The surface covered by this minibinder is a patch of β-strands and neighboring loops, rich in aromatic side chains, on a DUF1566 domain-containing protein from Burkholderiales. Structures here are modeled rather than measured, so every effect on binding is a prediction.

The target, possibly one domain of a larger protein: MTTITLESIKTEHNRLAEVIAAFEVQIKEKRLFSLPEAEIDLNDGEHYAGIIIGKDGASSHHLILLSGEAEEITWANAVEWAVKAGGELPTRREQALLYANLKEQFKPNWYWSCEQHAAHSDYAWCQYFDNGYQINSYKSAALRARAVRRLIIL

The starting binder, of 92 residues: MSFTKKAEIKLGNFTIKVFLSSDGKQLKIEIEDEDGDKDAHVFDKSMNEGLLRIKSKGGDTVAVFAFYDEATKKLTVFVKTDDDEKEEVIDV

The two are predicted to dock like this:
């Protein structure tokens, strides 16, 4: 014969509460980084480049390299060209990720970024895709360009 | 402001000269081909790095980028032509 009493219920409740508290202490000592699952449709000729981690409250995003390339284009025209291609010119951080993960998709030459020099409006940043160097060039220089698109995470 | 030549590189049909300003804060890059086509730029506003690219009338190209690291006193010059490339590091 099994008798359930309020005392036995309170005892089991307290034991469970103690186990829960111990578990909560245990998980507080973990350092976790989590990403949501994603499935990304890639169009023909697109390549997945990876994730750009947001800084200073900015959202993280997936980076996708679009198909197509401009071979001899000034910075202002490259900005417009990238929009017409369905994306934007990459940032310097995005170009570093493209170099790390998709170097083979680029010529070993200079490619425009979307970033202007902070103080000097005649200059914009570009990257050399053979070695990853980033430097300023005159916006009137004719360099290469490729476009990216971004998918915000969260 | 005076500029002192710190590097001279011959690659392909091009001669490249890189100069450093007397205060160490500006670069000048000069490019000349064998036919006398030339271009130069002073990277102003306290810029000690820059890229200069030209296309000669004969269609040959060269790109030069240089940067000066004042902490190490090293000038790095990278030259890329259509068919070749060269990097020099100069103690200044």
């Amino acid at each position: 014969m099994t008798t359930i009493t309020l005392e036995s219920i309170k005892t089991e409740h307290n034991r469970l509460a103690e186990v829960i508290a111990a578990f909560e202490v245990q998980i507080k000592e973990k350092r976790l980084f989590s990403l949501p699952e994603a499935e990304i449709d890639l169009n023909d000729g697109e390549h997945y480049a990876g994730i750009i981690i947001g800084k200073d409250g900015a959202s993280s995003h997936h980076l996708i390299l679009l198909s197509g390339e401009a071979e001899e284009i000034t910075w202002a025209n490259a900005v417009e060209w990238a929009v017409k291609a369905g994306g934007e010119l990459p940032t310097r951080r995005e170009q570093a990720l493209l170099y790390a993960n998709l170097k083979e998709q680029f010529k070993p030459n200079w490619y425009w970024s979307c970033e202007q020099h902070a103080a000097h409006s005649d200059y914009a940043w570009c990257q050399y895709f053979d070695n990853g160097y980033q430097i300023n060039s005159y916006k009137s220089a004719a360099l290469r360009a490729r476009a990216v698109r971004r998918l915000i995470i969260l | 402001m005076s500029f002192t030549k710190k590097a001279e590189i011959k690659l392909g049909n091009f001669t490249i000269k890189v100069f450093l300003s007397s205060d160490g804060k500006q670069l000048k890059i000069e490019i000349e081909d064998e036919d006398g086509d030339k271009d130069a730029h002073v990277f102003d506003k306290s810029m000690n790095e820059g890229l200069l690219r030209i296309k000669s009338k004969g269609g040959d190209t060269v790109a030069v980028f240089a940067f000066y690291d004042e902490a190490t006193k090293k000038l790095t010059v990278f030259v890329k032509t259509d068919d070749d490339e060269k990097e020099e590091v100069i103690d200044v």

The target's strands present W110, Y123, Y128 and the stretch from Q134 to Y138, while its loops supply H117 and H120. Each candidate is made from, and compared with, the best design so far, called the working design. Replacements are always in the binder.

## Candidate 1: E49W

With E49W, the binder is predicted to bind more loosely than the starting design. A large aromatic ring replaces a carboxylate on strand 5. Neither version docks reliably in the model, so contacts cannot explain the decline.

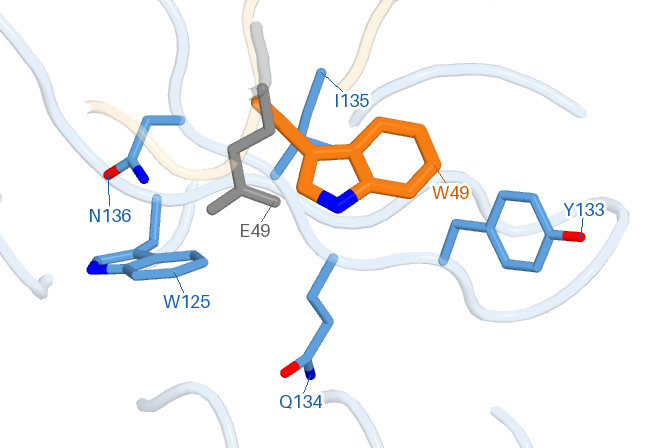
E49W near target W125, I135 and N136, with the old side chain gray, the new one orange and target residues blue, as in all close-ups. Only one of the repeated predictions is pictured each time, with dashes for its possible hydrogen bonds; some don't hold up in repeat predictions, and the text doesn't count them.

## Candidate 2: D44T/F65Y

The D44T/F65Y variant appears, by computation, to bind less strongly than the starting design. Strand 4 loses a charge and strand 6 gains a hydroxyl. Placement on the target remains uncertain, and neither replacement can be singled out.

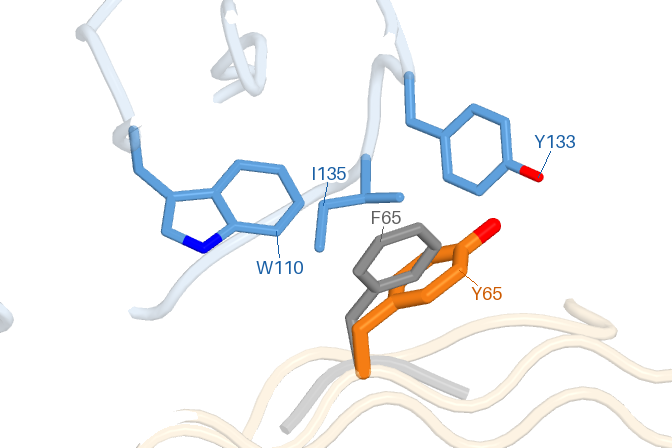
F65Y with target W110, Y133 and I135.

## Candidate 3: M47L/G50M

Carrying M47L/G50M, the binder is about unchanged in predicted binding. A branched side chain in a loop and a long, flexible one on strand 5 still yield no dependable complex. The starting sequence remains the working design.

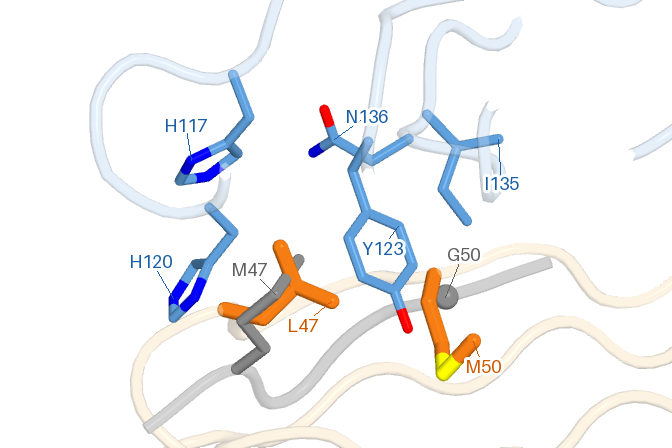
M47L/G50M with target H117, H120, Y123 and N136.

## Candidate 4: G50L/F65M

G50L/F65M is predicted to bind far more tightly than the working design, and both replacements are kept. A well-defined complex now emerges. On strand 5, where glycine offered no side chain, L50 rests against target Y123 and S137. On strand 6, M65 meets target I135.

Leucine favors a strand more than glycine does and adds nonpolar surface, while methionine may adapt where a rigid ring cannot. Either could account for the gain.

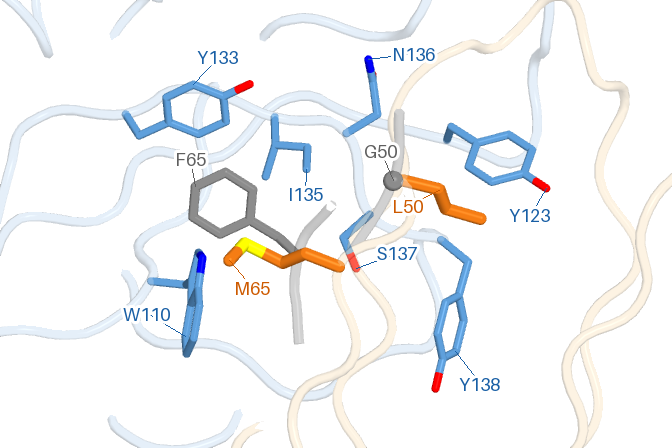
G50L/F65M with target W110, Y123, I135 and S137.

## Candidate 5: H41F

In the model, the H41F variant binds far less strongly than the working design. H41, on strand 4, lies against target Y123 and Y138 and hydrogen bonds to Y123. Phenylalanine keeps a ring but lacks its nitrogens, and the defined binding arrangement disappears. Aromatic character alone seems insufficient here.

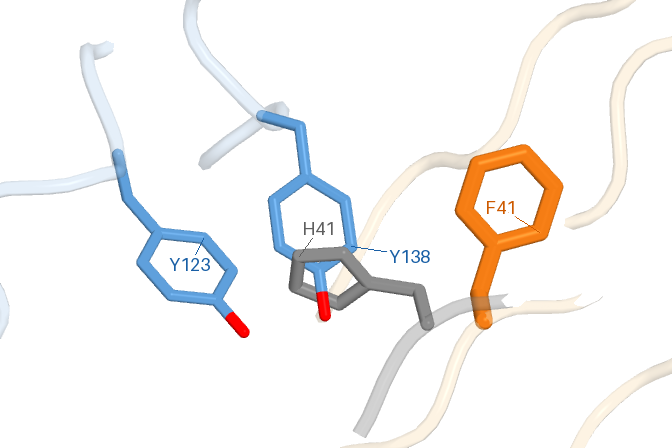
H41F with target Y123 and Y138.

## Candidate 6: M47V/R53Q

Carrying M47V/R53Q, the binder improves in predicted binding and becomes the working design. In the loop, M47 touches target H117, H120, Y123 and N136. The shorter V47 keeps H120 and Y123 and forms a backbone hydrogen bond to H117, perhaps because the loop sits more snugly.

On strand 5, R53 gives up a salt bridge to target E72 and a hydrogen bond to the A142 backbone, and Q53 only grazes target N109, W110 and L143. Those bonds are evidently dispensable in this pairing. Elsewhere, binder M65 reaches target W110 as binder A63 leaves it, and H41 stops packing against Y123 but keeps its hydrogen bond.

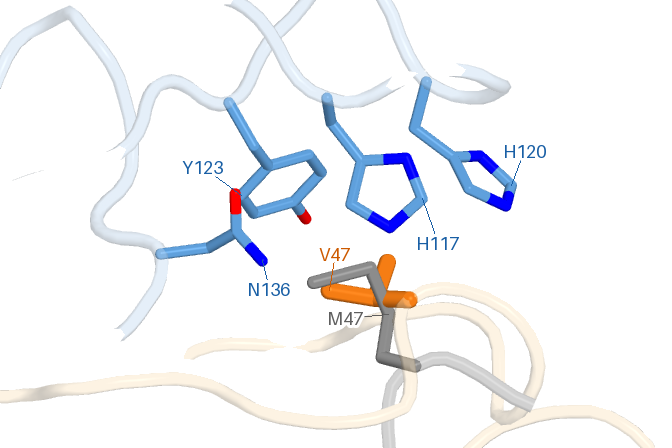
M47V with target H117, H120, Y123 and N136.

## Candidate 7: V47A/L50D

V47A/L50D is expected to bind far more loosely than the working design, and the model no longer places it with confidence. Alanine trims the side chain that meets target H120 and Y123, while aspartate puts a charge where leucine covers Y123 and S137. Lost packing and the cost of burying a carboxylate may both contribute.

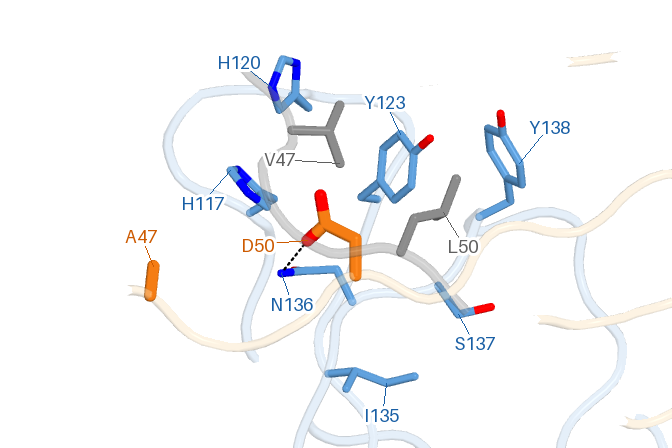
V47A/L50D with target H120, Y123 and S137.

## Candidate 8: H41L/V47N

The H41L/V47N variant appears in the model to bind far less strongly than the working design, with no settled position on the target. Leucine cannot make the hydrogen bond from H41 to target Y123, and asparagine brings a polar amide to valine's place against H120 and Y123. The two effects cannot be separated.

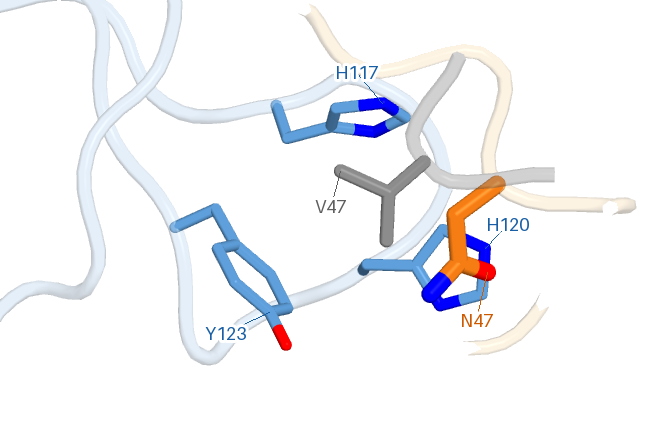
V47N, laid onto the earlier design's pose, with target H117, H120 and Y123.

## Candidate 9: H41T

Carrying H41T, the binder is greatly impaired in predicted binding. Threonine still touches target Y138, but the hydrogen bond to Y123 is gone. Since neither a small polar residue nor a nonpolar ring substitutes, histidine's combination of shape and polarity probably matters.

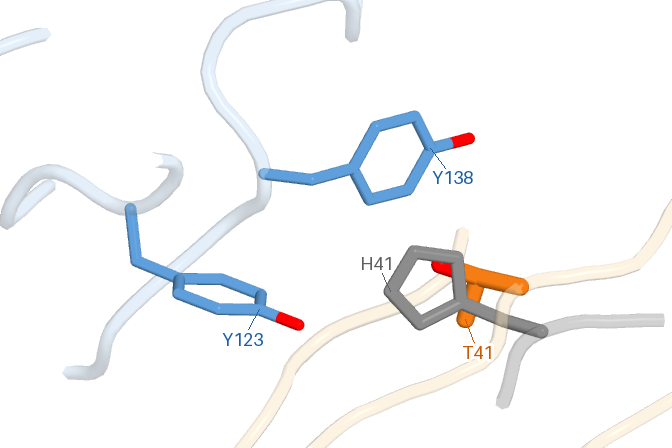
H41T with target Y123 and Y138.

## Candidate 10: S46G/L51V

With S46G/L51V, binding is predicted to be far looser than in the working design, and docking becomes uncertain. Glycine removes the loop hydroxyl that hydrogen bonds to target H120. On strand 5, L51 lies against target W110 and I135 and pairs backbone to backbone with N136. Valine suits a strand but may be too short for this packing, although the serine's loss could equally be responsible.

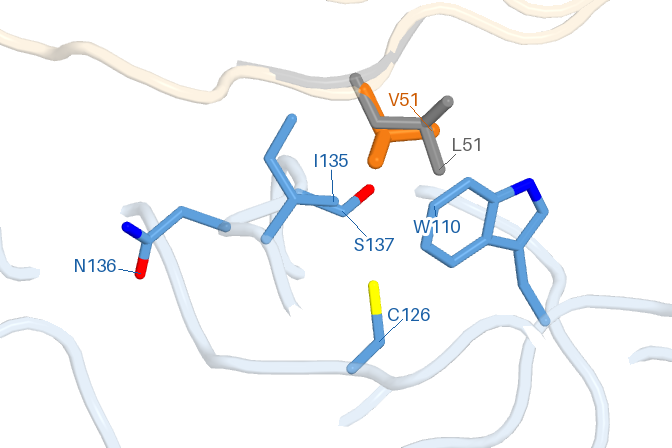
L51V with target W110, I135 and N136.

## Candidate 11: L51E/L52M

The L51E/L52M variant seems, by computation, to bind far less strongly than the working design, and no reliable complex forms. Glutamate brings a charge to the nonpolar site at target W110 and I135, a plausible cause. However, methionine also replaces the neighboring leucine that rests on target Y138.

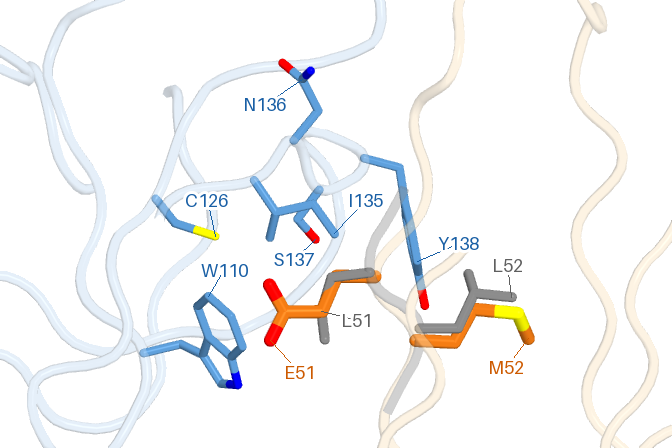
L51E/L52M, laid onto the earlier design's pose, with target W110, I135 and Y138.

## Candidate 12: H41Y/F67R

Carrying H41Y/F67R, the binder is impaired in predicted binding. Y41 retains contact with target Y138 but not the hydrogen bond to Y123. On strand 6, F67 covers target Y133 and I135, whereas the charged R67 merely brushes Y133. A new hydrogen bond from the backbone of binder V42 to Y138 apparently does not compensate.

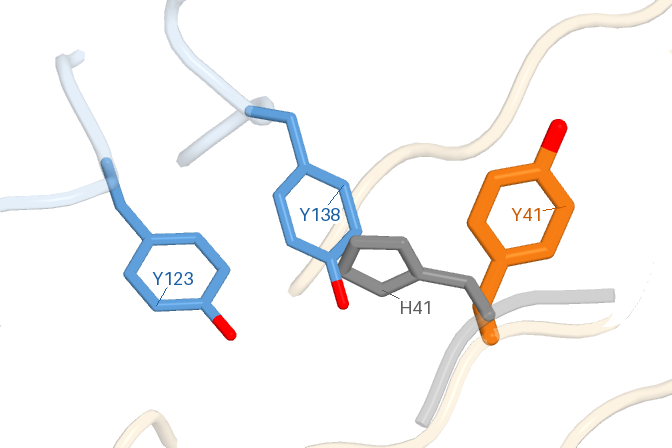
H41Y with target Y123 and Y138.

## Candidate 13: V47I

V47I is predicted to bind more loosely than the working design. Isoleucine still meets target H120 and Y123, but the backbone hydrogen bond to H117 is lost, as is the bond from binder H41 to Y123. One extra carbon may be enough to shift the loop.

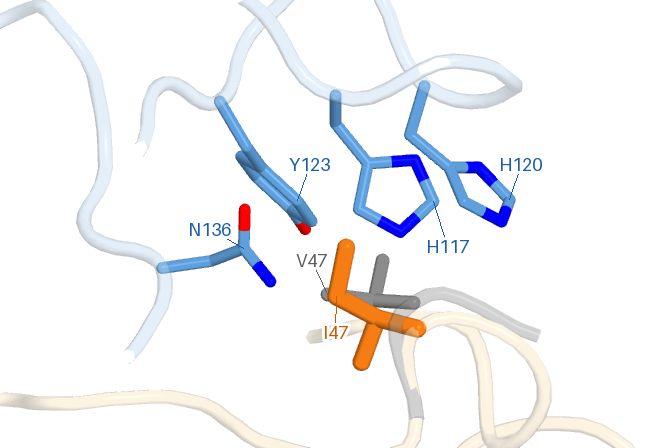
V47I with target H117, H120 and Y123.

## Candidate 14: V42K/V47Y

In the model, the V42K/V47Y variant binds far less strongly than the working design. On strand 4, V42 scarcely reaches target Y123, and K42 only skims Y123 and Y138. Y47 spreads across target H117, H120, Y123 and N136 and hydrogen bonds to N136, but loses the backbone bond to H117.

Meanwhile, binder D44 and S46 lose their hold on target H120, and L50 leaves S137. The large ring may make its contacts at its neighbors' expense, though the lysine could share the cost.

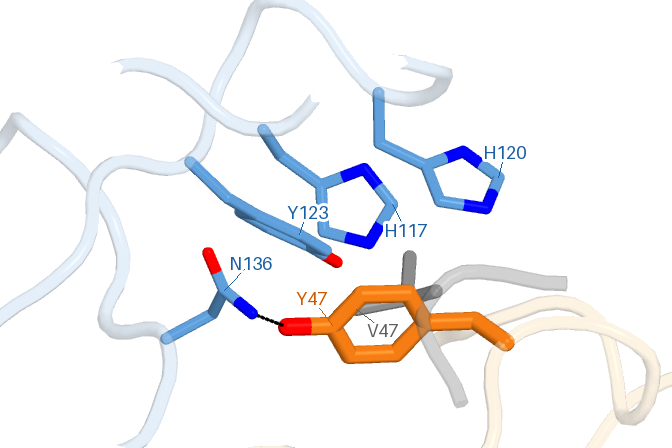
V47Y with target H117, H120, Y123 and N136.

## Candidate 15: E49S

Carrying E49S, the binder improves in predicted binding, and the replacement is kept. Like glutamate, serine touches target I135, but it also hydrogen bonds to N136, including its backbone. A short, uncharged side chain seems well suited to this close approach between strands.

Binder K80 also gains a hydrogen bond to target Y128, while F67 leaves Y133 and H41 loses its bond to Y123. That bond alone may therefore not explain the preference for histidine.

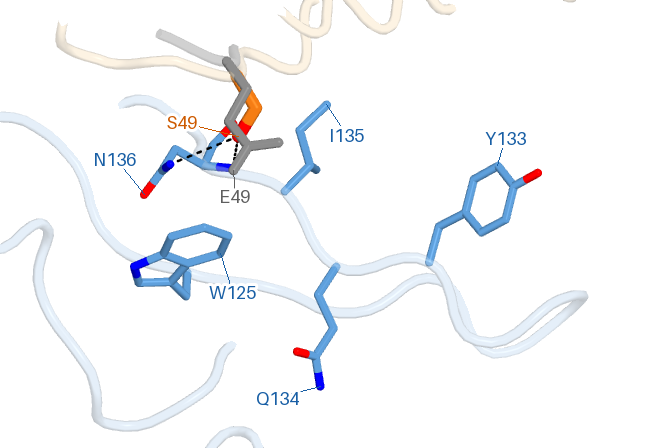
E49S with target Q134, I135 and N136.

## What the target favors

The best design overall carries M47V/E49S/G50L/R53Q/F65M. It has a confidently modeled interface and is predicted to bind far more strongly than the start.

Its sequence: MSFTKKAEIKLGNFTIKVFLSSDGKQLKIEIEDEDGDKDAHVFDKSVNSLLLQIKSKGGDTVAVMAFYDEATKKLTVFVKTDDDEKEEVIDV

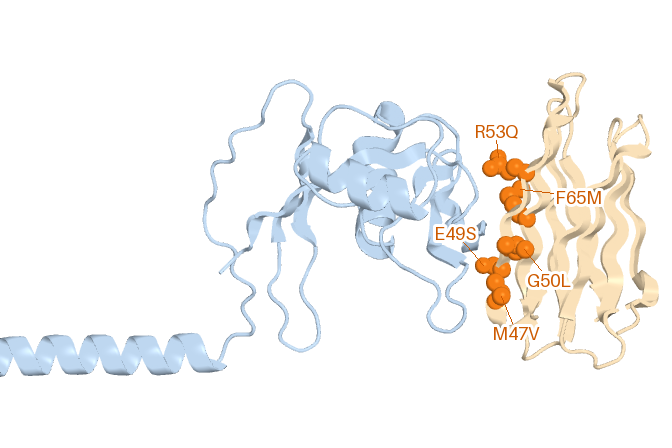
The final complex, with the target pale blue, the binder pale orange and side chains that differ from the start as orange spheres.

The predictions favor an interface centered on binder strand 5, with a small hydrogen-bonding residue at 49 and leucines at 50, 51 and 52. L51 pairs its backbone with target N136 and covers W110 and I135, L50 meets Y123, S137 and Y138, and L52 also rests on Y138. Nonpolar M65 and F67 add to the cover over target I135, and K80 supplies a hydrogen bond to Y128.

On the other flank, the models favor histidine at 41 against target Y138 and a compact valine at 47, with binder D44 and S46 engaging target H120. They argue against replacing H41 or enlarging V47. Charges at 50, 51 and 67, and trimming S46, V47 or L51, also look unfavorable, although each of these appears only alongside another replacement.